The target is an XRE-family HTH-domain DNA-binding transcriptional regulator from Alkaliphilus.

Target sequence: MNFSARLKILRERKGLRQEDLALILNISRQAISNYEQGTRFPKDENLLITIADFFEVSTDYLLGRDYFPTELKKLVKDNDVTYEARKKSLIKQLTNRAEKLPEELIQRLISLLEALPSD

Starting binder sequence: SLTPPEAARQFLDEVRKFKKDMEKKGDKEAEEQLEELKDIIEGLIKILKFIARLLELKIKNGDVSDKTINRLAGVRAVIAVLEEAIDILN

Here is the predicted structure of the unmutated complex.
């Protein structure tokens, strides 16, 4: 069972229409339709995490063995580029959220994330 | 310039200082700042766990390069540090 089929089953199990889920996830209904038809896959890890969290399933379940064929191979193949991009994105999101916290604390958190291995 | 253990130590020291400062303040603003930090750290843990799962799948698929292994080890180490920070803040 692939991501598209799992998403549809999870949505239907909660009694949601595609438009209801789209509103919850703050994306278009057409995006949900494309995901469930298998014509597109979410490339944003934050969206994948949000989907997993909403349905109270692990990302492993959502991405499982049947995600592994083409879609996972593509994501895994691009991982070197996406790993560095994800690292940068984490730091940027932190800067945007941390305005009310002590600057030194945020700088140490950024330094910790920058210590992640690079190429 | 910092090694990963040095970065971890400095971060956790700053978390401990922050916790003490918020306990001394004890007001509503201190409570809100404490909860904001916990929320940020928990969000980071979730994203890093997702990254770790992708790296684990690469290894399961036969990519056992030093780069992939080192990235997974580093991501796991940072997760552990962040989980320790949550323990301090709780």
């Amino acid at each position: 069972m692939n991501f598209s089929a799992r998403l549809k089953i999870l949505r239907e199990r909660k009694g949601l229409r595609q438009e209801d889920l789209a509103l919850i996830l703050n994306i278009s209904r057409q995006a949900i339709s494309n995901y469930e038809q298998g014509t597109r896959f979410p490339k944003d890890e934050n969206l994948l995490i949000t989907i997993a969290d909403f349905f109270e399933v692990s990302t492993d379940y959502l991405l499982g063995r049947d995600y592994f064929p083409t879609e996972l191979k593509k994501l895994v193949k691009d991982n070197d580029v996406t790993y560095e991009a994800r690292k940068k994105s984490l730091i940027k999101q932190l800067t945007n959220r941390a305005e009310k916290l002590p600057e030194e604390l945020i700088q140490r958190l950024i330094s910790l994330l920058e210590a992640l291995p690079s190429d | 310039s910092l090694t990963p253990p040095e970065a971890a130590r400095q971060f956790l020291d700053e978390v401990r200082k922050f916790k003490k400062d918020m306990e001394k303040k004890g007001d509503k603003e201190a409570e809100e700042q404490l909860e904001e930090l916990k929320d940020i750290i928990e969000g980071l843990i979730k994203i890093l766990k997702f990254i770790a799962r992708l790296l684990e799948l690469k290894i399961k698929n036969g990519d056992v390069s030093d780069k992939t292994i080192n990235r997974l080890a580093g991501v796991r180490a940072v997760i552990a540090v962040l989980e320790e920070a949550i323990d301090i803040l709780n």

All structures here are predicted, and every binding outcome is computed from them rather than measured.

## Step 1: I47H, F50N

Following I47H and F50N, the target is predicted to be bound about as well as by the parent sequence, which stays. H47 keeps target L90 but leaves I49, while N50 gives up the phenylalanine's contacts with target E45, L48, I49, T59 and L63. That patch appears to contribute little.

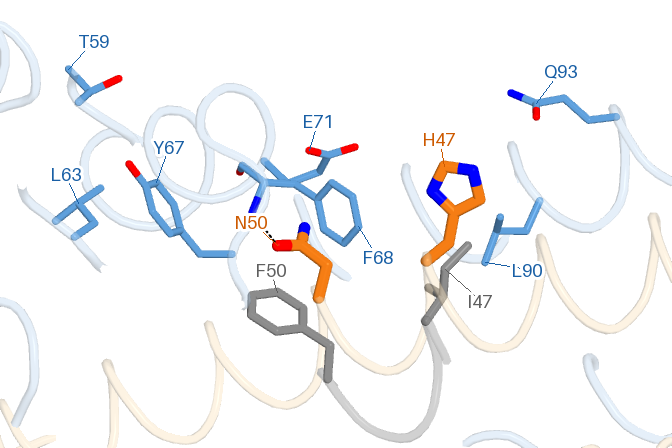
F50N and I47H, with old side chains in gray, new ones in orange and target residues, including T59, L63 and L90, in blue. Throughout, dashed lines are the polar contacts of just the one model drawn; the text follows the consensus of the predictions, so the two can differ.

## Step 2: K58F, R71W

K58F with R71W probably impairs binding severely, according to the prediction, and is dropped. In the parent sequence, K58 forms a salt bridge with target D80, and R71 with target D80, E84 and D119. The variant cannot be placed reliably, so its contacts are unknown, but trading positive charges for bulky rings plausibly suits this acidic patch poorly.

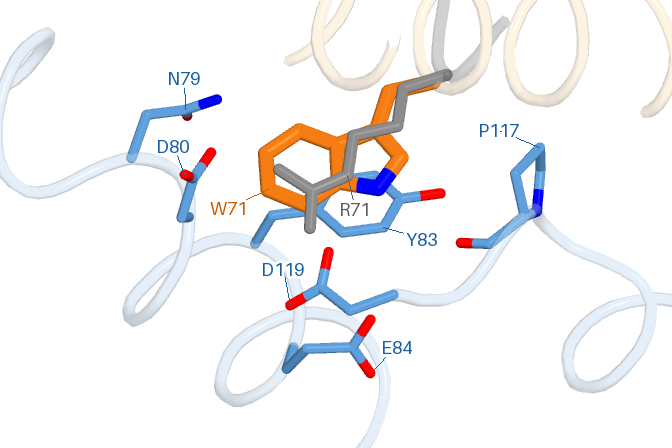
R71W, with the variant laid onto the earlier pose, near target D80, Y83, E84 and D119.

## Step 3: I51T, R71L

The read on I51T with R71L is a loss in predicted affinity, and neither is kept. I51 rests against target Y83 and R86, whereas the smaller threonine only grazes R86. L71 still meets target Y83 but cannot form arginine's salt bridges. Either loss could be responsible.

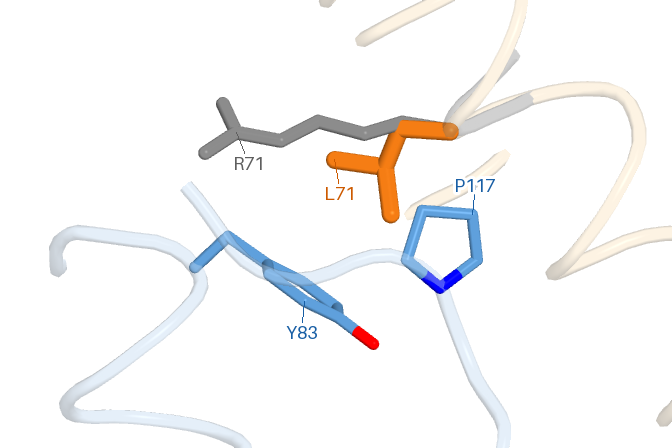
R71L near target Y83 and P117, with the old binder laid onto the new pose.

## Step 4: E36W, V78Q

Modelling estimates that E36W and V78Q greatly diminish binding, so both are dropped. W36 keeps target L101 and adds a hydrogen bond to the backbone of target R97. V78 lies against target L112 and L116, and Q78 hydrogen-bonds to the target backbone at L112 and L113. These bonds may not repay the burial of an amide among leucines. The binder also loses A7's contact with target L112 and salt bridges to target D53 and D60.

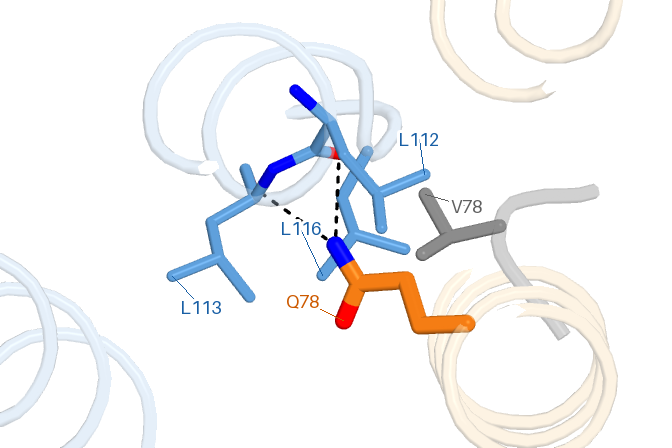
V78Q beside target L112, L113 and L116.

## Step 5: P4I, E36L, K58A, S65T

Following P4I, E36L, K58A and S65T, the target is expected to be bound better, and this variant becomes the parent sequence. I4 keeps target A115, L36 keeps target L101, and loop position 65 still has no steady partner. A58 surrenders the salt bridge to target D80, which suggests that this lysine is dispensable. Leucine may suit target L101 better than glutamate does, but no edit is isolated.

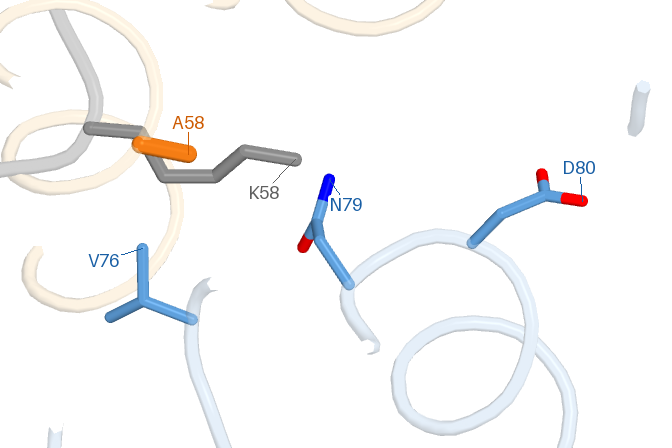
K58A beside target V76, N79 and D80.

## Step 6: T3S, L36I

T3S with L36I probably makes no difference to modelled binding, and the parent sequence stands. Binder position 3 only skims target A115 either way. I36 preserves the hydrophobic contact with target L101 and adds K100, so the two isomers look interchangeable here.

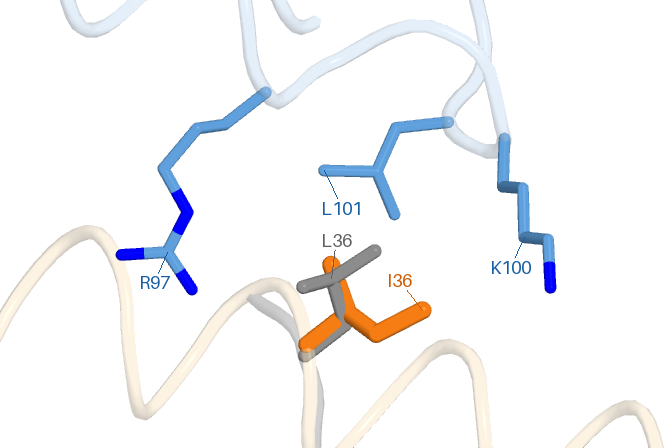
L36I near target R97, K100 and L101, with the old binder laid onto the new pose.

## Step 7: I47G, L57E

For I47G with L57E, the prediction reads as a gain in affinity, and both are carried forward. These helix 2 edits remove packing: G47 hardly reaches target L90, and E57 leaves target F68. Binder F50 moves from target E45 and L48 to R86, while binder K67 gains a hydrogen bond to the backbone of target D119. The binder may settle differently, but the edited residues' own contacts do not explain the gain.

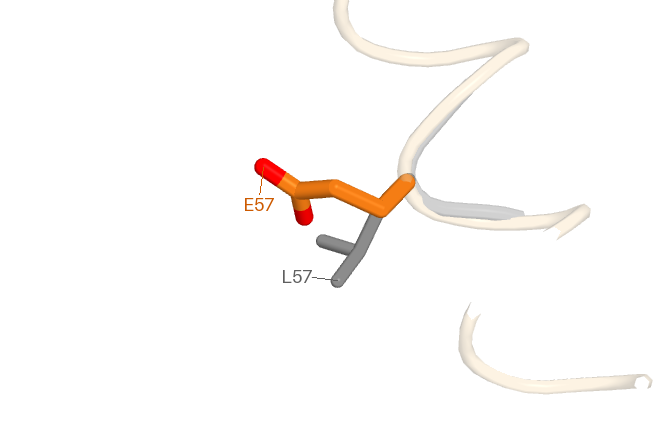
L57E, with the old binder laid onto the new pose and no target residue close enough to draw.

## Step 8: Q10M, L37M, F50W, L55F

Q10M, L37M, F50W and L55F are estimated to leave binding unchanged and are not adopted. M10 stays against target R108 without glutamine's hydrogen bond. M37 keeps target L101 and L105, F55 keeps target Y83, and W50 covers target T82 as well as R86. The hydrogen bond may be minor, or the added packing may offset its loss.

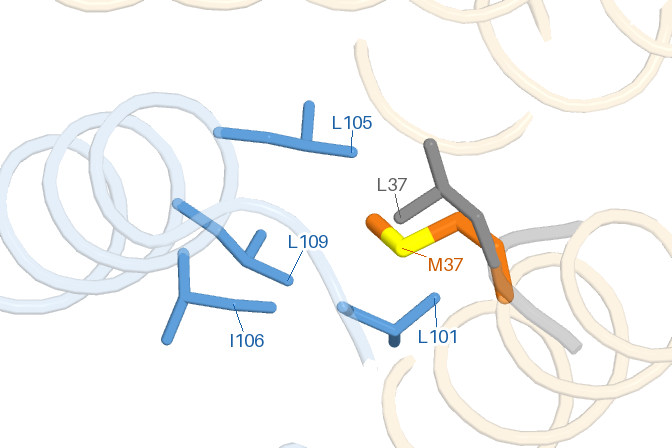
L37M beside target L101, L105, I106 and L109.

## Step 9: A7S, F11R, L54W, V75M

Following A7S, F11R, L54W and V75M, the target is predicted to be bound far worse than by the parent sequence, which stays. F11 nestles among target L105, R108, L109 and L112. R11 hydrogen-bonds to the backbone of target R108 but abandons L105 and L109, and S7 loses target L112. W54 and M75 both gain contacts, including target Y83, so the likeliest cause is placing polar helix 1 residues against the target's leucines.

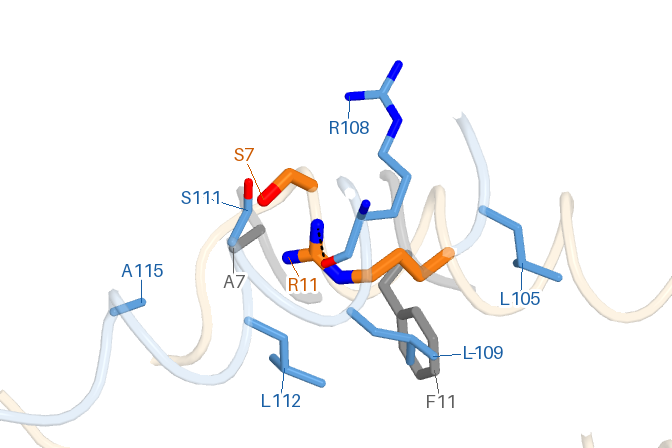
F11R and A7S near target L105, R108, L109 and L112.

## Step 10: Q10N, L37I, D66F, G74S

Q10N, L37I, D66F and G74S probably have no net effect on computed binding and are left behind. N10 touches target R108 but loses the hydrogen bond, and I37 keeps target L101 and L105. F66 finds no steady partner, while S74 meets target P117. The hydrogen bond from binder position 10 again looks optional.

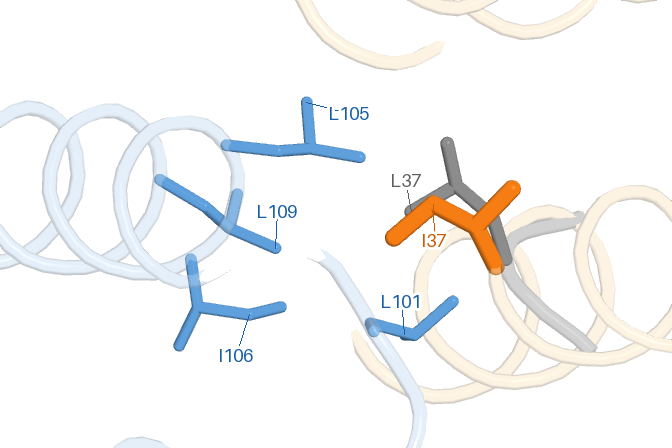
L37I beside target L101, L105, I106 and L109.

## Step 11: L37F, E57Q

The read on L37F with E57Q is no real difference in predicted affinity, so the parent sequence stands. F37 meets target L101 and L105 as leucine does, and binder position 57 remains without a steady contact. Position 37 seems to accept hydrophobic side chains of several shapes.

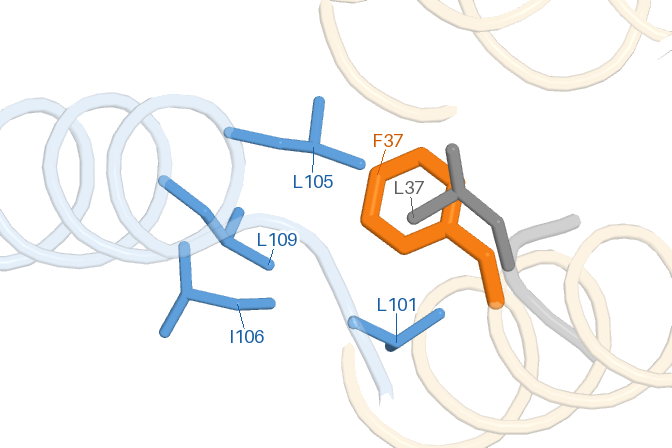
L37F beside target L101, L105, I106 and L109.

## Step 12: E14V, G47W

Modelling estimates that E14V and G47W diminish binding, and both are dropped. V14 keeps target E104, L105 and R108 while removing a like charge near E104, and W47 restores contact with target L90. Both sound helpful, yet binder F11 loses target L105 and binder F50 loses target R86. The tryptophan may crowd its neighbors, or valine, a poor helix former, may unsettle helix 1.

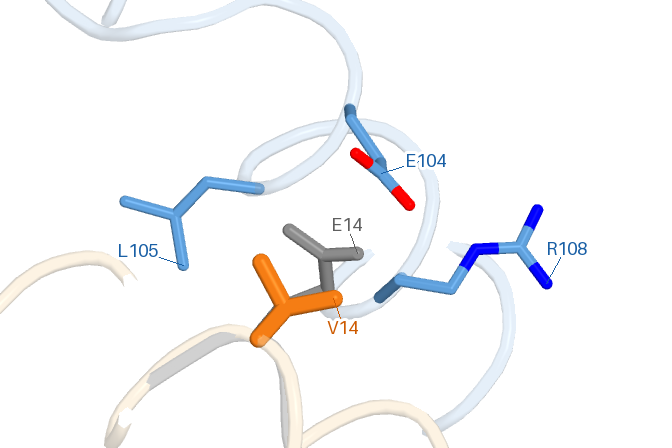
E14V near target E104, L105 and R108, with the old binder laid onto the new pose.

## Step 13: F18W, F50D, I69Y, R71M

Following F18W, F50D, I69Y and R71M, the target is expected to be bound worse, and none is kept. W18 loses target L101, D50 loses target R86, and Y69 has no lasting contact. M71 stays on target Y83 without the salt bridges to D80 and E84, and binder K67 also loses its bridge to target D80. Neutralizing position 71 is again a suspect, though not the only one.

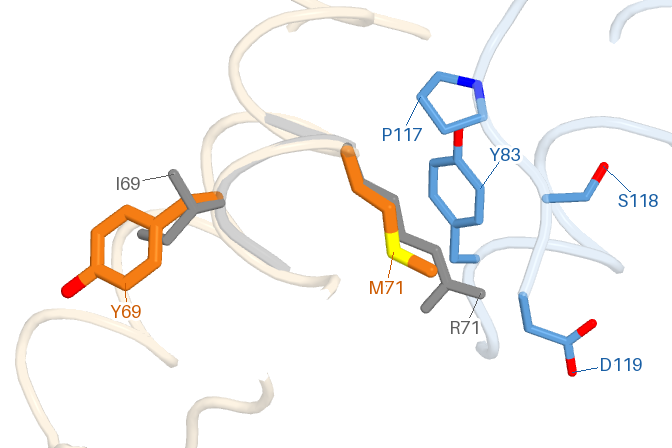
R71M and I69Y with target Y83, P117 and D119, the old binder laid onto the new pose.

## Step 14: T65R, K67N

T65R with K67N probably improves binding, by prediction, and becomes the parent sequence. Where T65 has no steady partner, R65 reaches from the loop to lie along target F68 and V76 and form a salt bridge with D80. N67 gives up lysine's bonds to target D80 and D119, while binder D63 gains a hydrogen bond to target N79. The positive charge seems better placed in the loop, where it also brings packing.

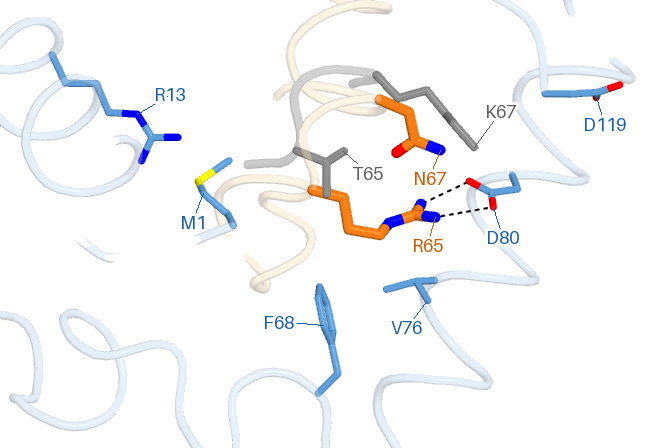
T65R and K67N near target F68, V76, D80 and D119.

## Step 15: L36E, L37F, A58K, R71Q

For L36E, L37F, A58K and R71Q, the prediction reads as a loss in affinity, and the set is dropped. E36 trades target L101 for a salt bridge with R97, F37 keeps its leucine partners, and K58 touches target V76. Q71 keeps target Y83 but loses the bridge to D80. The pose shifts, and binder D63 leaves target V76 and N79. Since L37F is tolerated in step 11, positions 36 and 71 are likelier causes.

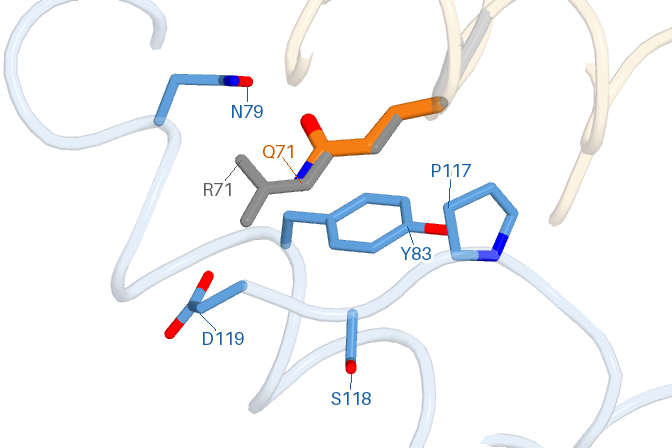
R71Q near target N79, Y83 and D119, with the old binder laid onto the new pose.

## Step 16: Q33E, R71K

Q33E and R71K are estimated not to change binding, so the parent sequence stays. E33 loses a hydrogen bond to the backbone of target K100. K71 keeps target Y83 and forms salt bridges with target D80 and D119. Every variant with an uncharged residue at 71 fares worse, so charge appears to be what counts, although this position is never edited alone.

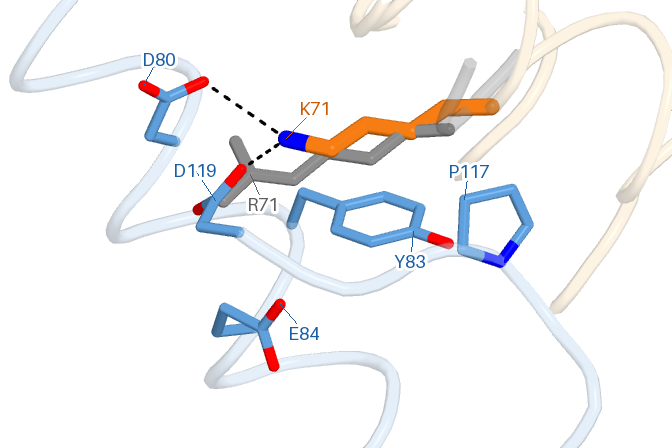
R71K beside target D80, Y83, E84, P117 and D119.

## The resulting design and what the target wants

The best design comes from step 14 and is predicted to bind far better than the start, with a confidently modelled interface. It carries P4I, E36L, I47G, L57E, K58A, S65R (by way of threonine) and K67N.

Final binder sequence: SLTIPEAARQFLDEVRKFKKDMEKKGDKEAEEQLELLKDIIEGLIKGLKFIARLLEEAIKNGDVRDNTINRLAGVRAVIAVLEEAIDILN

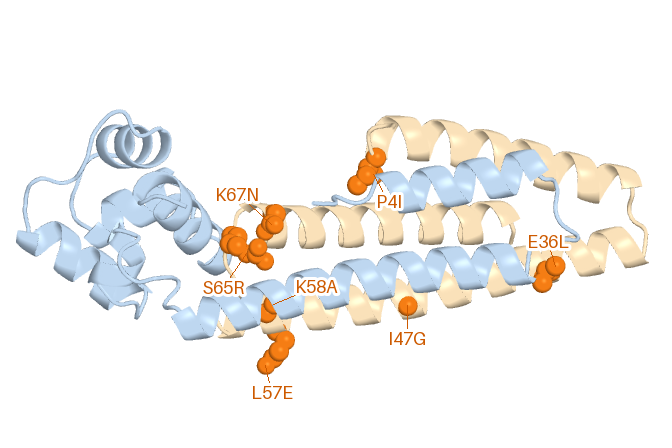
The final complex, with the target in pale blue, the binder in pale orange and side chains that differ from the start as orange spheres.

The predictions favor hydrophobic cover for target L101, L105, L109, L112 and L116. The binder supplies it through A7, F11 and F18 on helix 1, L36, L37 and L44 on helix 2, and V75, V78 and V81 on helix 3. Position 36 accepts leucine or isoleucine, and position 37 also takes methionine or phenylalanine. Binder F50, I51 and L55 extend the nonpolar surface to target Y83 and R86.

They also favor positive charge facing target D80, from arginine or lysine at binder position 71 and arginine at 65. The hydrogen bonds from binder Q10 and Q33 appear replaceable, as do contacts with the target patch around I49 and L63.

The predictions disfavor variants with polar residues at binder positions 7, 11, 51 or 78, an uncharged residue at 71, or tryptophan in place of G47, even when new contacts form. Each of these cautions is an inference from edits made in combination.